# Reshaping a nanobody against a Naegleria translocase subunit

The binder covered a patch of helix and connecting loop, where hydrophobic side chains lay among charged ones. That surface belonged to a mitochondrial import inner membrane translocase subunit from Naegleria, and the sequence used may be just one domain of it. The binder was a 126-residue nanobody with three variable loops, CDR1 to CDR3, on a supporting framework.

Target sequence: MSQQEQMIQRQKAVEKNLEMTFRFDMIDVCFEKCMKGYFKAVELSGSDKECLLNCAKNYTQSFDIATEILTQRYKKELTGSAAK

Starting nanobody: QVQLQESGGGLVAAGGSLRLSCAASGNNSIIYLMGWYRQAPGKERELVASITISGKTNYADSVKGRFTISRDNAKNTVYLAMASLKPEDTAVYYCAAAAFSLSPSSSSDYTVDAYWGQGTQVTVSS

Predicted structure:
Amino acid sequence: MSQQEQMIQRQKAVEKNLEMTFRFDMIDVCFEKCMKGYFKAVELSGSDKECLLNCAKNYTQSFDIATEILTQRYKKELTGSAAK
Amino acid sequence: QVQLQESGGGLVAAGGSLRLSCAASGNNSIIYLMGWYRQAPGKERELVASITISGKTNYADSVKGRFTISRDNAKNTVYLAMASLKPEDTAVYYCAAAAFSLSPSSSSDYTVDAYWGQGTQVTVSS
């Protein structure tokens, strides 16, 4: 396996880990906000679903902004490392 | 759609131990909460223990220190280790899960649903 192939696979693994971390964090934040870490009935109430879905929407918008910022910072570090 | 399969119930003497297992099958969903609920005859279903995808646990006061919930995210399987069992723990134990489904096509829509197992009987004799 070439060094270029290893770098591409490593980058894909980092991106997958970031996505999984985002999903775990979003789920924990929204679930604790809306449901206290459990549900009391066989079916989720309409108000609980609305709370979770609104929370997930807002969290996802924040994640998209944070991902763009981190991507630009990474590109800067690669350029800065080449200048050193 | 998530399907839940419970195992590990049975008859045990007071002071004894049991370990319940629940395997979730199904794709295209993030199962963020798994847990155990129980229903004794004539009573409403109640939370026993729950665990989030990140490993945060919640226990009913009546089982703290005696029961331990754990989760294998790779297998989507939850376990309930029950120790120091009492006759009051006699109930049908239900596995439960809540799953988020992502639909990122033209709109970033999510759905969320709850799923339940068929139940497994735990009987604690004095």

All structures and binding effects here are model predictions, not experimental findings. Residues are numbered sequentially along each chain, not by an antibody scheme. Each round changed the best nanobody so far, called the template, and was compared with it.

## Round 1

With p.Ile53Ser in CDR2, predicted affinity was about the same. Serine lay against target Phe24 as isoleucine had, suggesting that this contact did not need a bulky side chain. The starting design remained the template.

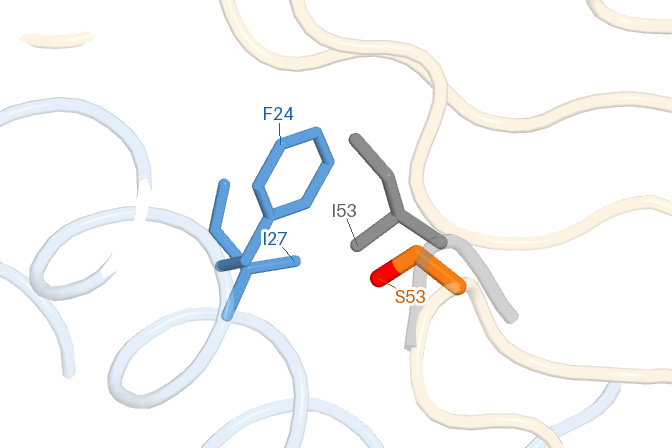
The p.Ile53Ser change near target Phe24 and Ile27, with the old side chain gray, the new one orange and target residues blue. Each close-up shows one of several predicted models, with close polar atoms joined by dashes; the discussion ignores those that don't recur across predictions.

## Round 2

The CDR3 pair p.Leu102Phe + p.Ser107Pro was predicted to stabilize the complex. Phenylalanine kept leucine's contact with target Arg23 and extended to Ile27, while proline grazed Arg23 where serine had made no lasting contact. Broader hydrophobic cover or a stiffer loop could have helped. Both changes entered the template.

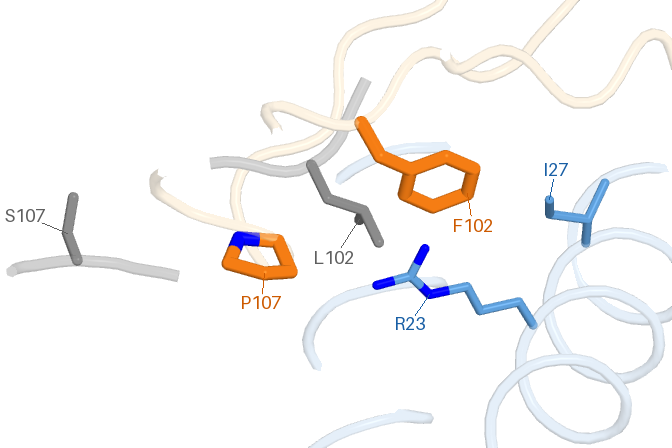
The p.Leu102Phe + p.Ser107Pro changes beside target Arg23 and Ile27.

## Round 3

Predicted affinity rose with p.Ala98Ile + p.Tyr110Phe, both in CDR3. Alanine had met only target Phe39, whereas isoleucine also reached Phe31 and Leu44, plausibly filling a hydrophobic gap. Without its hydroxyl, the ring at 110 added target Leu53 to Met26 and Ala56. Binder Val112 let go of Leu53, and binder Pro107 gained a backbone hydrogen bond to target Arg23. The pair was kept.

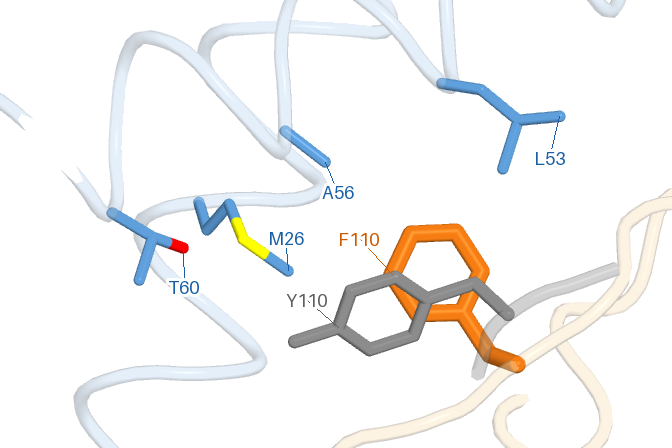
The p.Tyr110Phe change among target Met26, Leu53, Ala56 and Thr60.

## Round 4

The combination p.Ile30Met + p.Asn58Ala + p.Phe110Gly + p.Ala114Leu was predicted to impair binding. Glycine gave up the ring's packing against target Met26 and Ala56 and only brushed Leu53. In CDR1, methionine traded target Phe24 for Arg23 and Met26. Binder Ala58 still met target Tyr38, and binder Leu114 spread across the target loop.

The nanobody also shifted, breaking the hydrogen bond from its Tyr32 to target Asp28. Losing the ring was a plausible cause, though it was not isolated. None of these changes was kept.

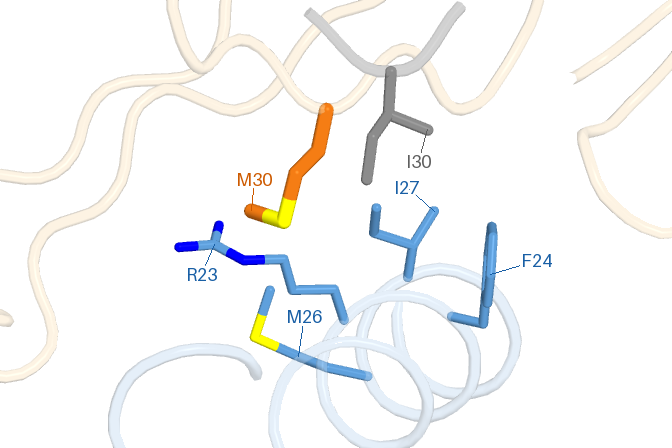
The p.Ile30Met change near target Arg23, Phe24, Met26 and Ile27.

## Round 5

Predicted affinity fell sharply with p.Ile98Leu + p.Phe100Ser in CDR3. In the template, these positions had together covered target Ile27, Phe31, Phe39, Leu44 and Leu52. The variant could not be placed reliably on the target, so its contacts were unknown. A small polar serine probably suited that oily surface poorly, but leucine's different branching could also have mattered. The template stood.

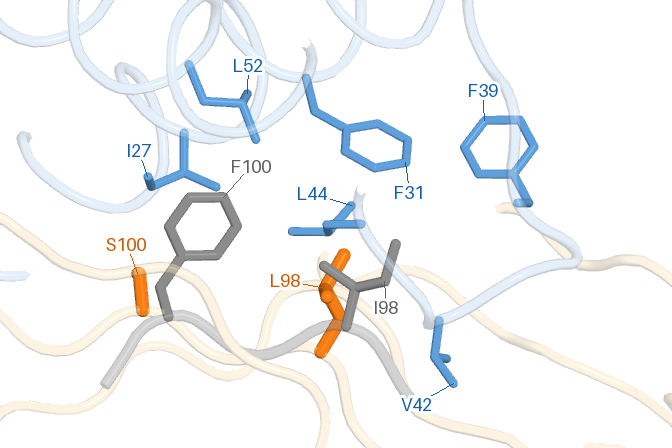
The p.Ile98Leu + p.Phe100Ser changes with target Ile27, Phe31, Phe39, Val42, Leu44 and Leu52.

## Round 6

The pair p.Ser54Ile + p.Asp113Ser left predicted affinity essentially unchanged. In CDR2, isoleucine rested on target Phe24, where serine had only skimmed Asp28. In CDR3, removing aspartate cost the salt bridge to target Lys49. Either that bridge contributed little, as exposed charge pairs often do, or new packing offset its loss. Neither change was adopted.

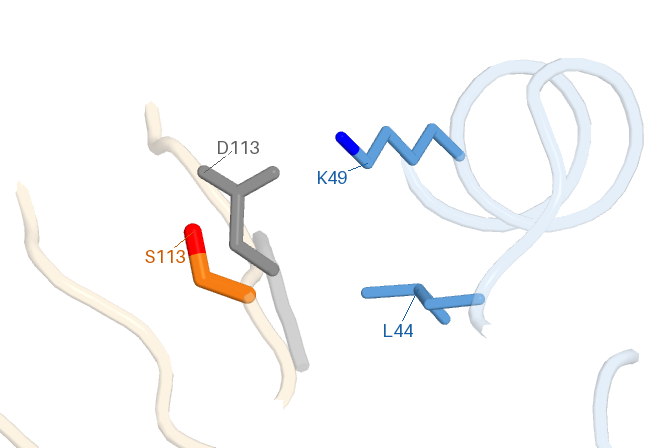
The p.Asp113Ser change near target Leu44 and Lys49.

## Round 7

On its own, p.Val112Phe in CDR3 was predicted to destabilize the complex. Valine had sat against target Lys49 and Leu52. The ring left Lys49 and reached Ile27, Phe31 and Leu53, while binder Phe100 lost its hold on target Leu52. The two rings may have competed for space, so touching more of the target need not mean fitting it better. Valine stayed.

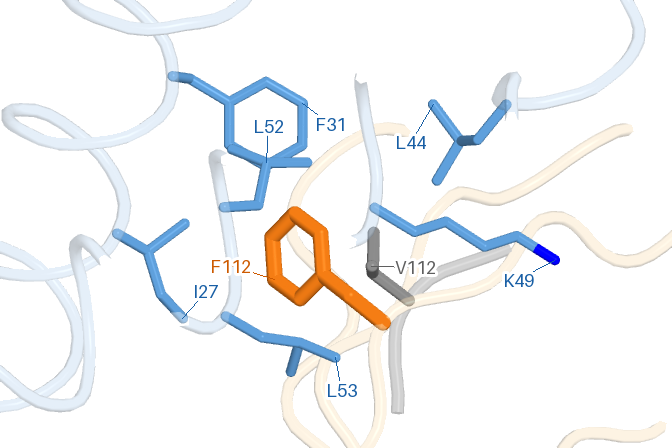
The p.Val112Phe change amid target Ile27, Phe31, Lys49, Leu52 and Leu53.

## Round 8

Predicted affinity held steady with p.Tyr32Ser + p.Phe100Leu. In CDR1, serine kept target Phe31 but lost tyrosine's contact with Ile27 and its hydrogen bond to Asp28. Leucine retained target Ile27 and Phe31 but not Leu52. CDR2 may have compensated, as binder Thr52 met target Tyr38 and binder Ile53 met target Ile27 and Asp28. The template was unchanged.

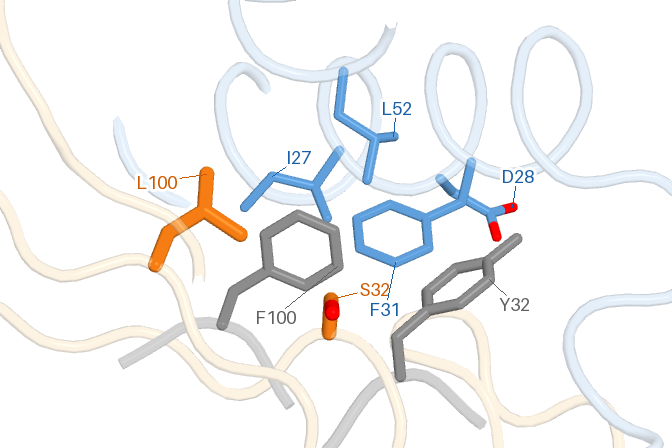
The p.Tyr32Ser + p.Phe100Leu changes near target Ile27, Asp28, Phe31 and Leu52.

## Round 9

With p.Phe102Leu + p.Phe110Tyr, which restored two starting residues, predicted affinity was lower. Leucine slipped off target Arg23 and scarcely reached Ile27. Tyrosine formed hydrogen bonds to target Arg23 and Thr60 but lost Leu53, and binder Pro107 lost its backbone bond to Arg23. The new polar contacts apparently did not repay these losses, and both phenylalanines were retained.

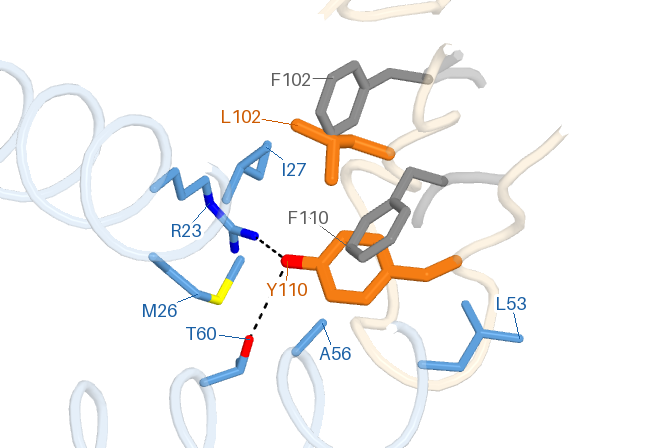
The p.Phe102Leu + p.Phe110Tyr changes with target Arg23, Met26, Ile27, Leu53, Ala56 and Thr60.

## Round 10

The single change p.Ala114Met, late in CDR3, was predicted to improve binding. Alanine had reached only target Leu44, but the long, flexible methionine also lay along Phe39, Val42 and Glu43. Framework Tyr37 gained a hydrogen bond to the backbone of target Ala41, although binder Pro107 lost its bond to target Arg23.

Better filling against the target loop probably explained the gain. Leucine had reached the same residues in round 4, where other changes may have masked any benefit. Methionine joined the template.

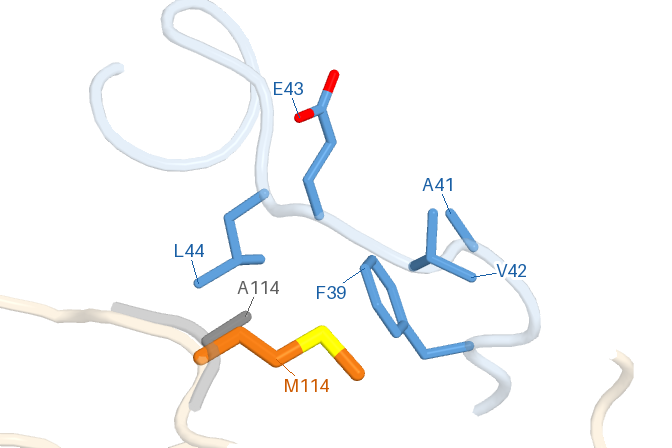
The p.Ala114Met change against target Phe39, Ala41, Val42, Glu43 and Leu44.

## Round 11

Predicted affinity fell with p.Ile53Met + p.Phe100Ile. Methionine simply preserved the contact with target Phe24. Isoleucine at 100 kept target Ile27 but exchanged Leu52 for Phe31, and binder Tyr32 lost its hydrogen bond to target Asp28. Since position 53 had tolerated serine, the missing ring was the likelier cause. The pair was discarded.

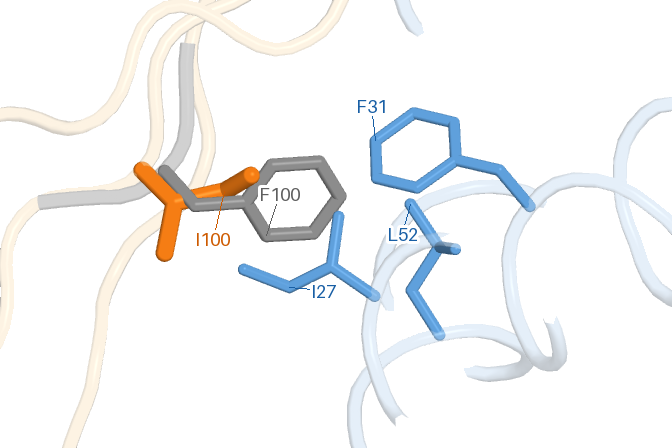
The p.Phe100Ile change near target Ile27, Phe31 and Leu52.

## Round 12

For p.Leu33Tyr + p.Thr52Leu + p.Ile53Ser + p.Ser108Val, predicted affinity was higher. In CDR1, tyrosine settled against target Phe31 and Phe39, which leucine had only grazed, and hydrogen-bonded to the Phe39 backbone. In CDR2, the new leucine reached target Phe31 from a previously idle position, while serine stayed on Phe24. Valine in CDR3 met target Thr60 in place of Ala56.

Closer packing around the target's aromatic rings was a reasonable explanation, though no single change could be credited. All four went forward.

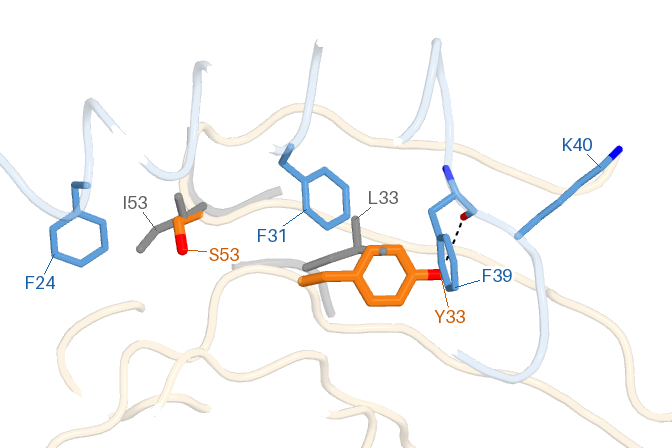
The p.Leu33Tyr + p.Ile53Ser changes near target Phe24, Phe31, Phe39 and Lys40.

## Round 13

The set p.Tyr33Trp + p.Asn58Trp + p.Phe100Ala + p.Phe102Trp was predicted to destabilize the complex severely. Binder Trp33 kept the aromatic packing but lost the bond to the target Phe39 backbone, and binder Trp58 met target Lys40 instead of Tyr38. Alanine at 100 lost target Leu52, while tryptophan at 102 lost Met26 and Ile27. The salt bridge from binder Lys56 to target Glu32 also broke. Added bulk in some places and a gap in another may have spoiled the fit, and the set was dropped.

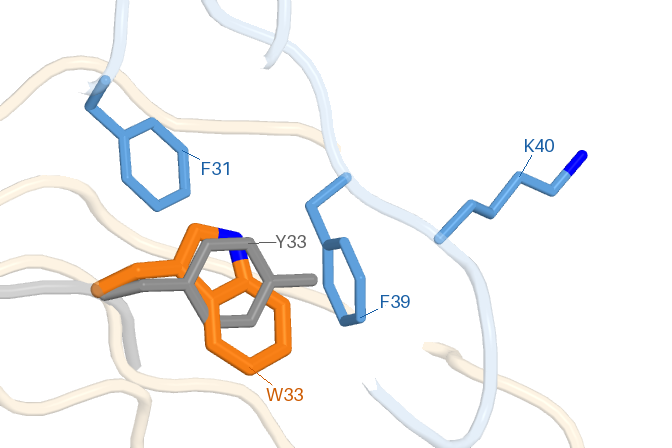
The p.Tyr33Trp change beside target Phe31, Phe39 and Lys40.

## Round 14

Reverting with p.Pro107Ser made no clear difference to predicted affinity. The backbone hydrogen bond to target Arg23, which had reappeared in the template, gave way to contact with Phe22. This suggested that Phe102 had supplied more of the gain in round 2. Proline remained.

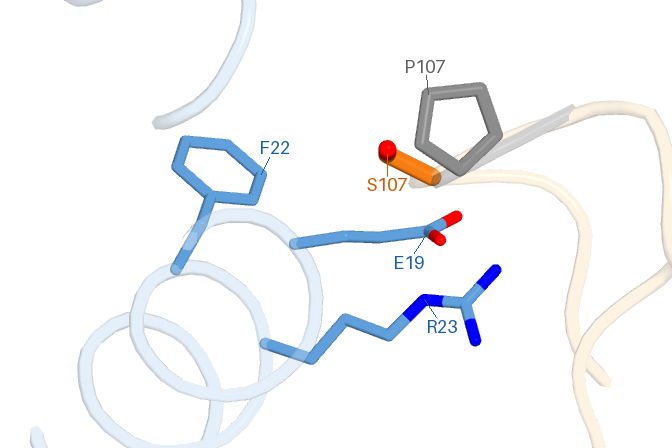
The p.Pro107Ser change near target Glu19, Phe22 and Arg23.

## Round 15

Predicted affinity was similar after p.Ile30Leu in CDR1. Leucine kept target Arg23 and Ile27 but lost Met20 and Phe24, so those contacts seemed to add little. The template kept isoleucine.

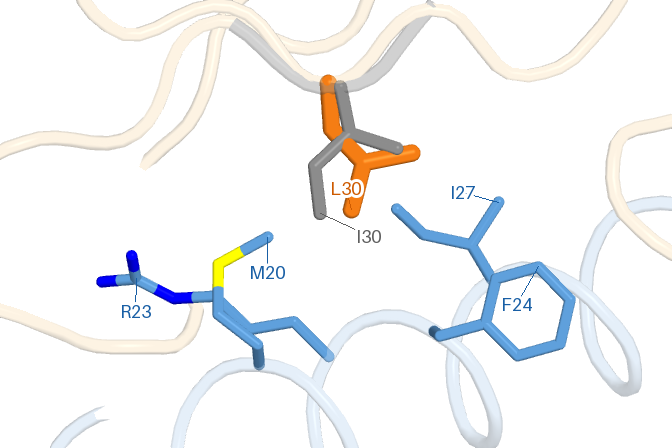
The p.Ile30Leu change with target Met20, Arg23, Phe24 and Ile27.

## Round 16

The pair p.Pro107Ser + p.Val112Ile was predicted to leave binding much as it was. This time serine kept the backbone bond to target Arg23 and touched Glu19. Isoleucine retained target Leu52, added Leu53 and made a backbone hydrogen bond with Lys49. Position 112 apparently had room for an extra methyl group, but with no evident benefit. Neither change was kept.

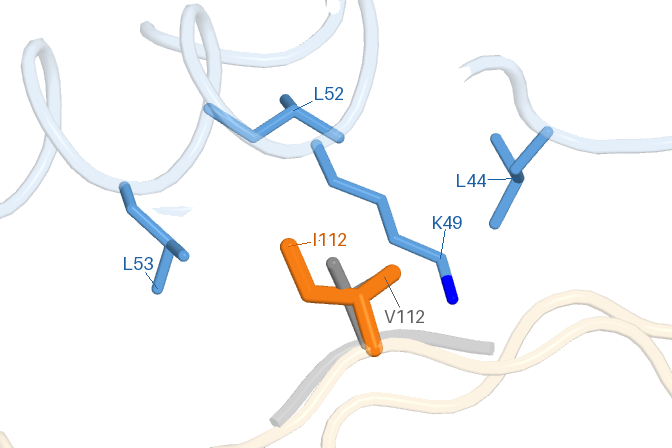
The p.Val112Ile change near target Leu44, Lys49, Leu52 and Leu53.

## Round 17

With p.Tyr32Arg + p.Phe100Ser, predicted affinity was far lower. Arginine replaced the hydrogen bond to target Asp28 with a salt bridge and still lay against Ile27 and Phe31. Serine lost target Leu52 and hardly touched Ile27, and binder Ile30 left target Met20 and Arg23. As in round 5, serine seemed a poor substitute for the ring, and the new charge pair did not rescue the design. The template stood.

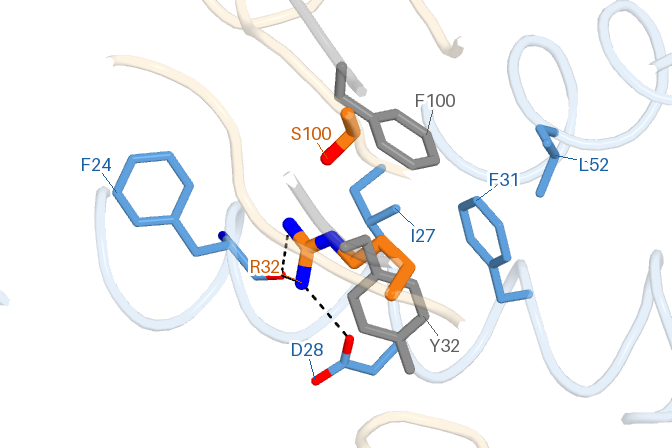
The p.Tyr32Arg + p.Phe100Ser changes with target Phe24, Ile27, Asp28, Phe31 and Leu52.

## Round 18

Predicted affinity hardly moved with p.Ser106Ile in CDR3. Serine had only brushed target Arg23, and isoleucine found no stable partner, presumably leaving its hydrophobic surface unused. Serine was retained.

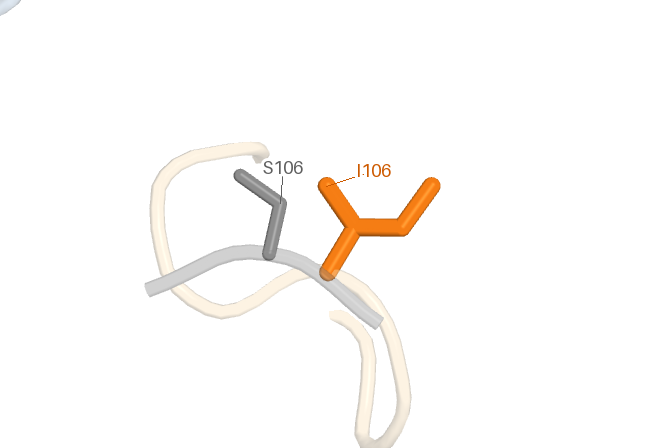
The p.Ser106Ile change, with no target residue close enough to be drawn.

## Round 19

Alone, p.Phe100Leu was predicted to impair binding greatly. Leucine left target Ile27 and Leu52 and merely skimmed Met26 and Ala56, while binder Tyr32 lost its hold on target Asp28. Yet the same change had been tolerated in round 8, alongside Ser32 and on an earlier template. Dependence on the ring therefore seemed to vary with its neighbors. Phenylalanine stayed.

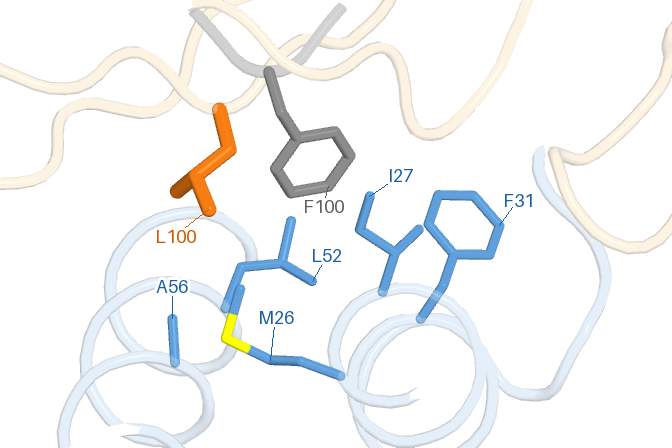
The p.Phe100Leu change among target Met26, Ile27, Phe31, Leu52 and Ala56.

## The best design

The round 12 template was the best overall, combining the changes from rounds 2, 3, 10 and 12. Its predicted affinity was far higher than that of the starting nanobody, although the modelled interface carried only moderate confidence.

Final nanobody: QVQLQESGGGLVAAGGSLRLSCAASGNNSIIYYMGWYRQAPGKERELVASILSSGKTNYADSVKGRFTISRDNAKNTVYLAMASLKPEDTAVYYCAAIAFSFSPSSPVDFTVDMYWGQGTQVTVSS

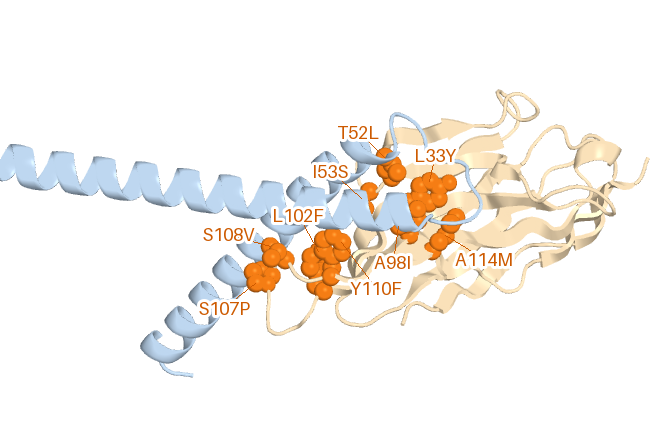
The whole final complex, with the target pale blue, the binder pale orange and side chains that differ from the start as orange spheres.

## What this target wants from a binder

The predictions favored well-fitted hydrophobic side chains in CDR3. Best supported were phenylalanine at binder position 100, spanning target Ile27 and Leu52, and methionine at 114, lying along the target loop from Phe39 to Leu44. Position 112 suited a compact branched residue, valine or isoleucine.

Other preferences rested on grouped changes. These were phenylalanine at binder 102 over target Arg23 and Ile27, phenylalanine at 110 against target Leu53 and Ala56, and isoleucine at 98 among target Phe31, Phe39 and Leu44. Binder Tyr33 and Leu52 added cover around target Phe31, with the tyrosine also bonding to the target loop's backbone.

Binder positions 30, 53, 106 and 107 tolerated the substitutions tested singly there. The predictions argued against shrinking Phe100, especially to serine, against a ring at 112, and against relying on new hydrogen bonds or salt bridges to replace lost hydrophobic packing.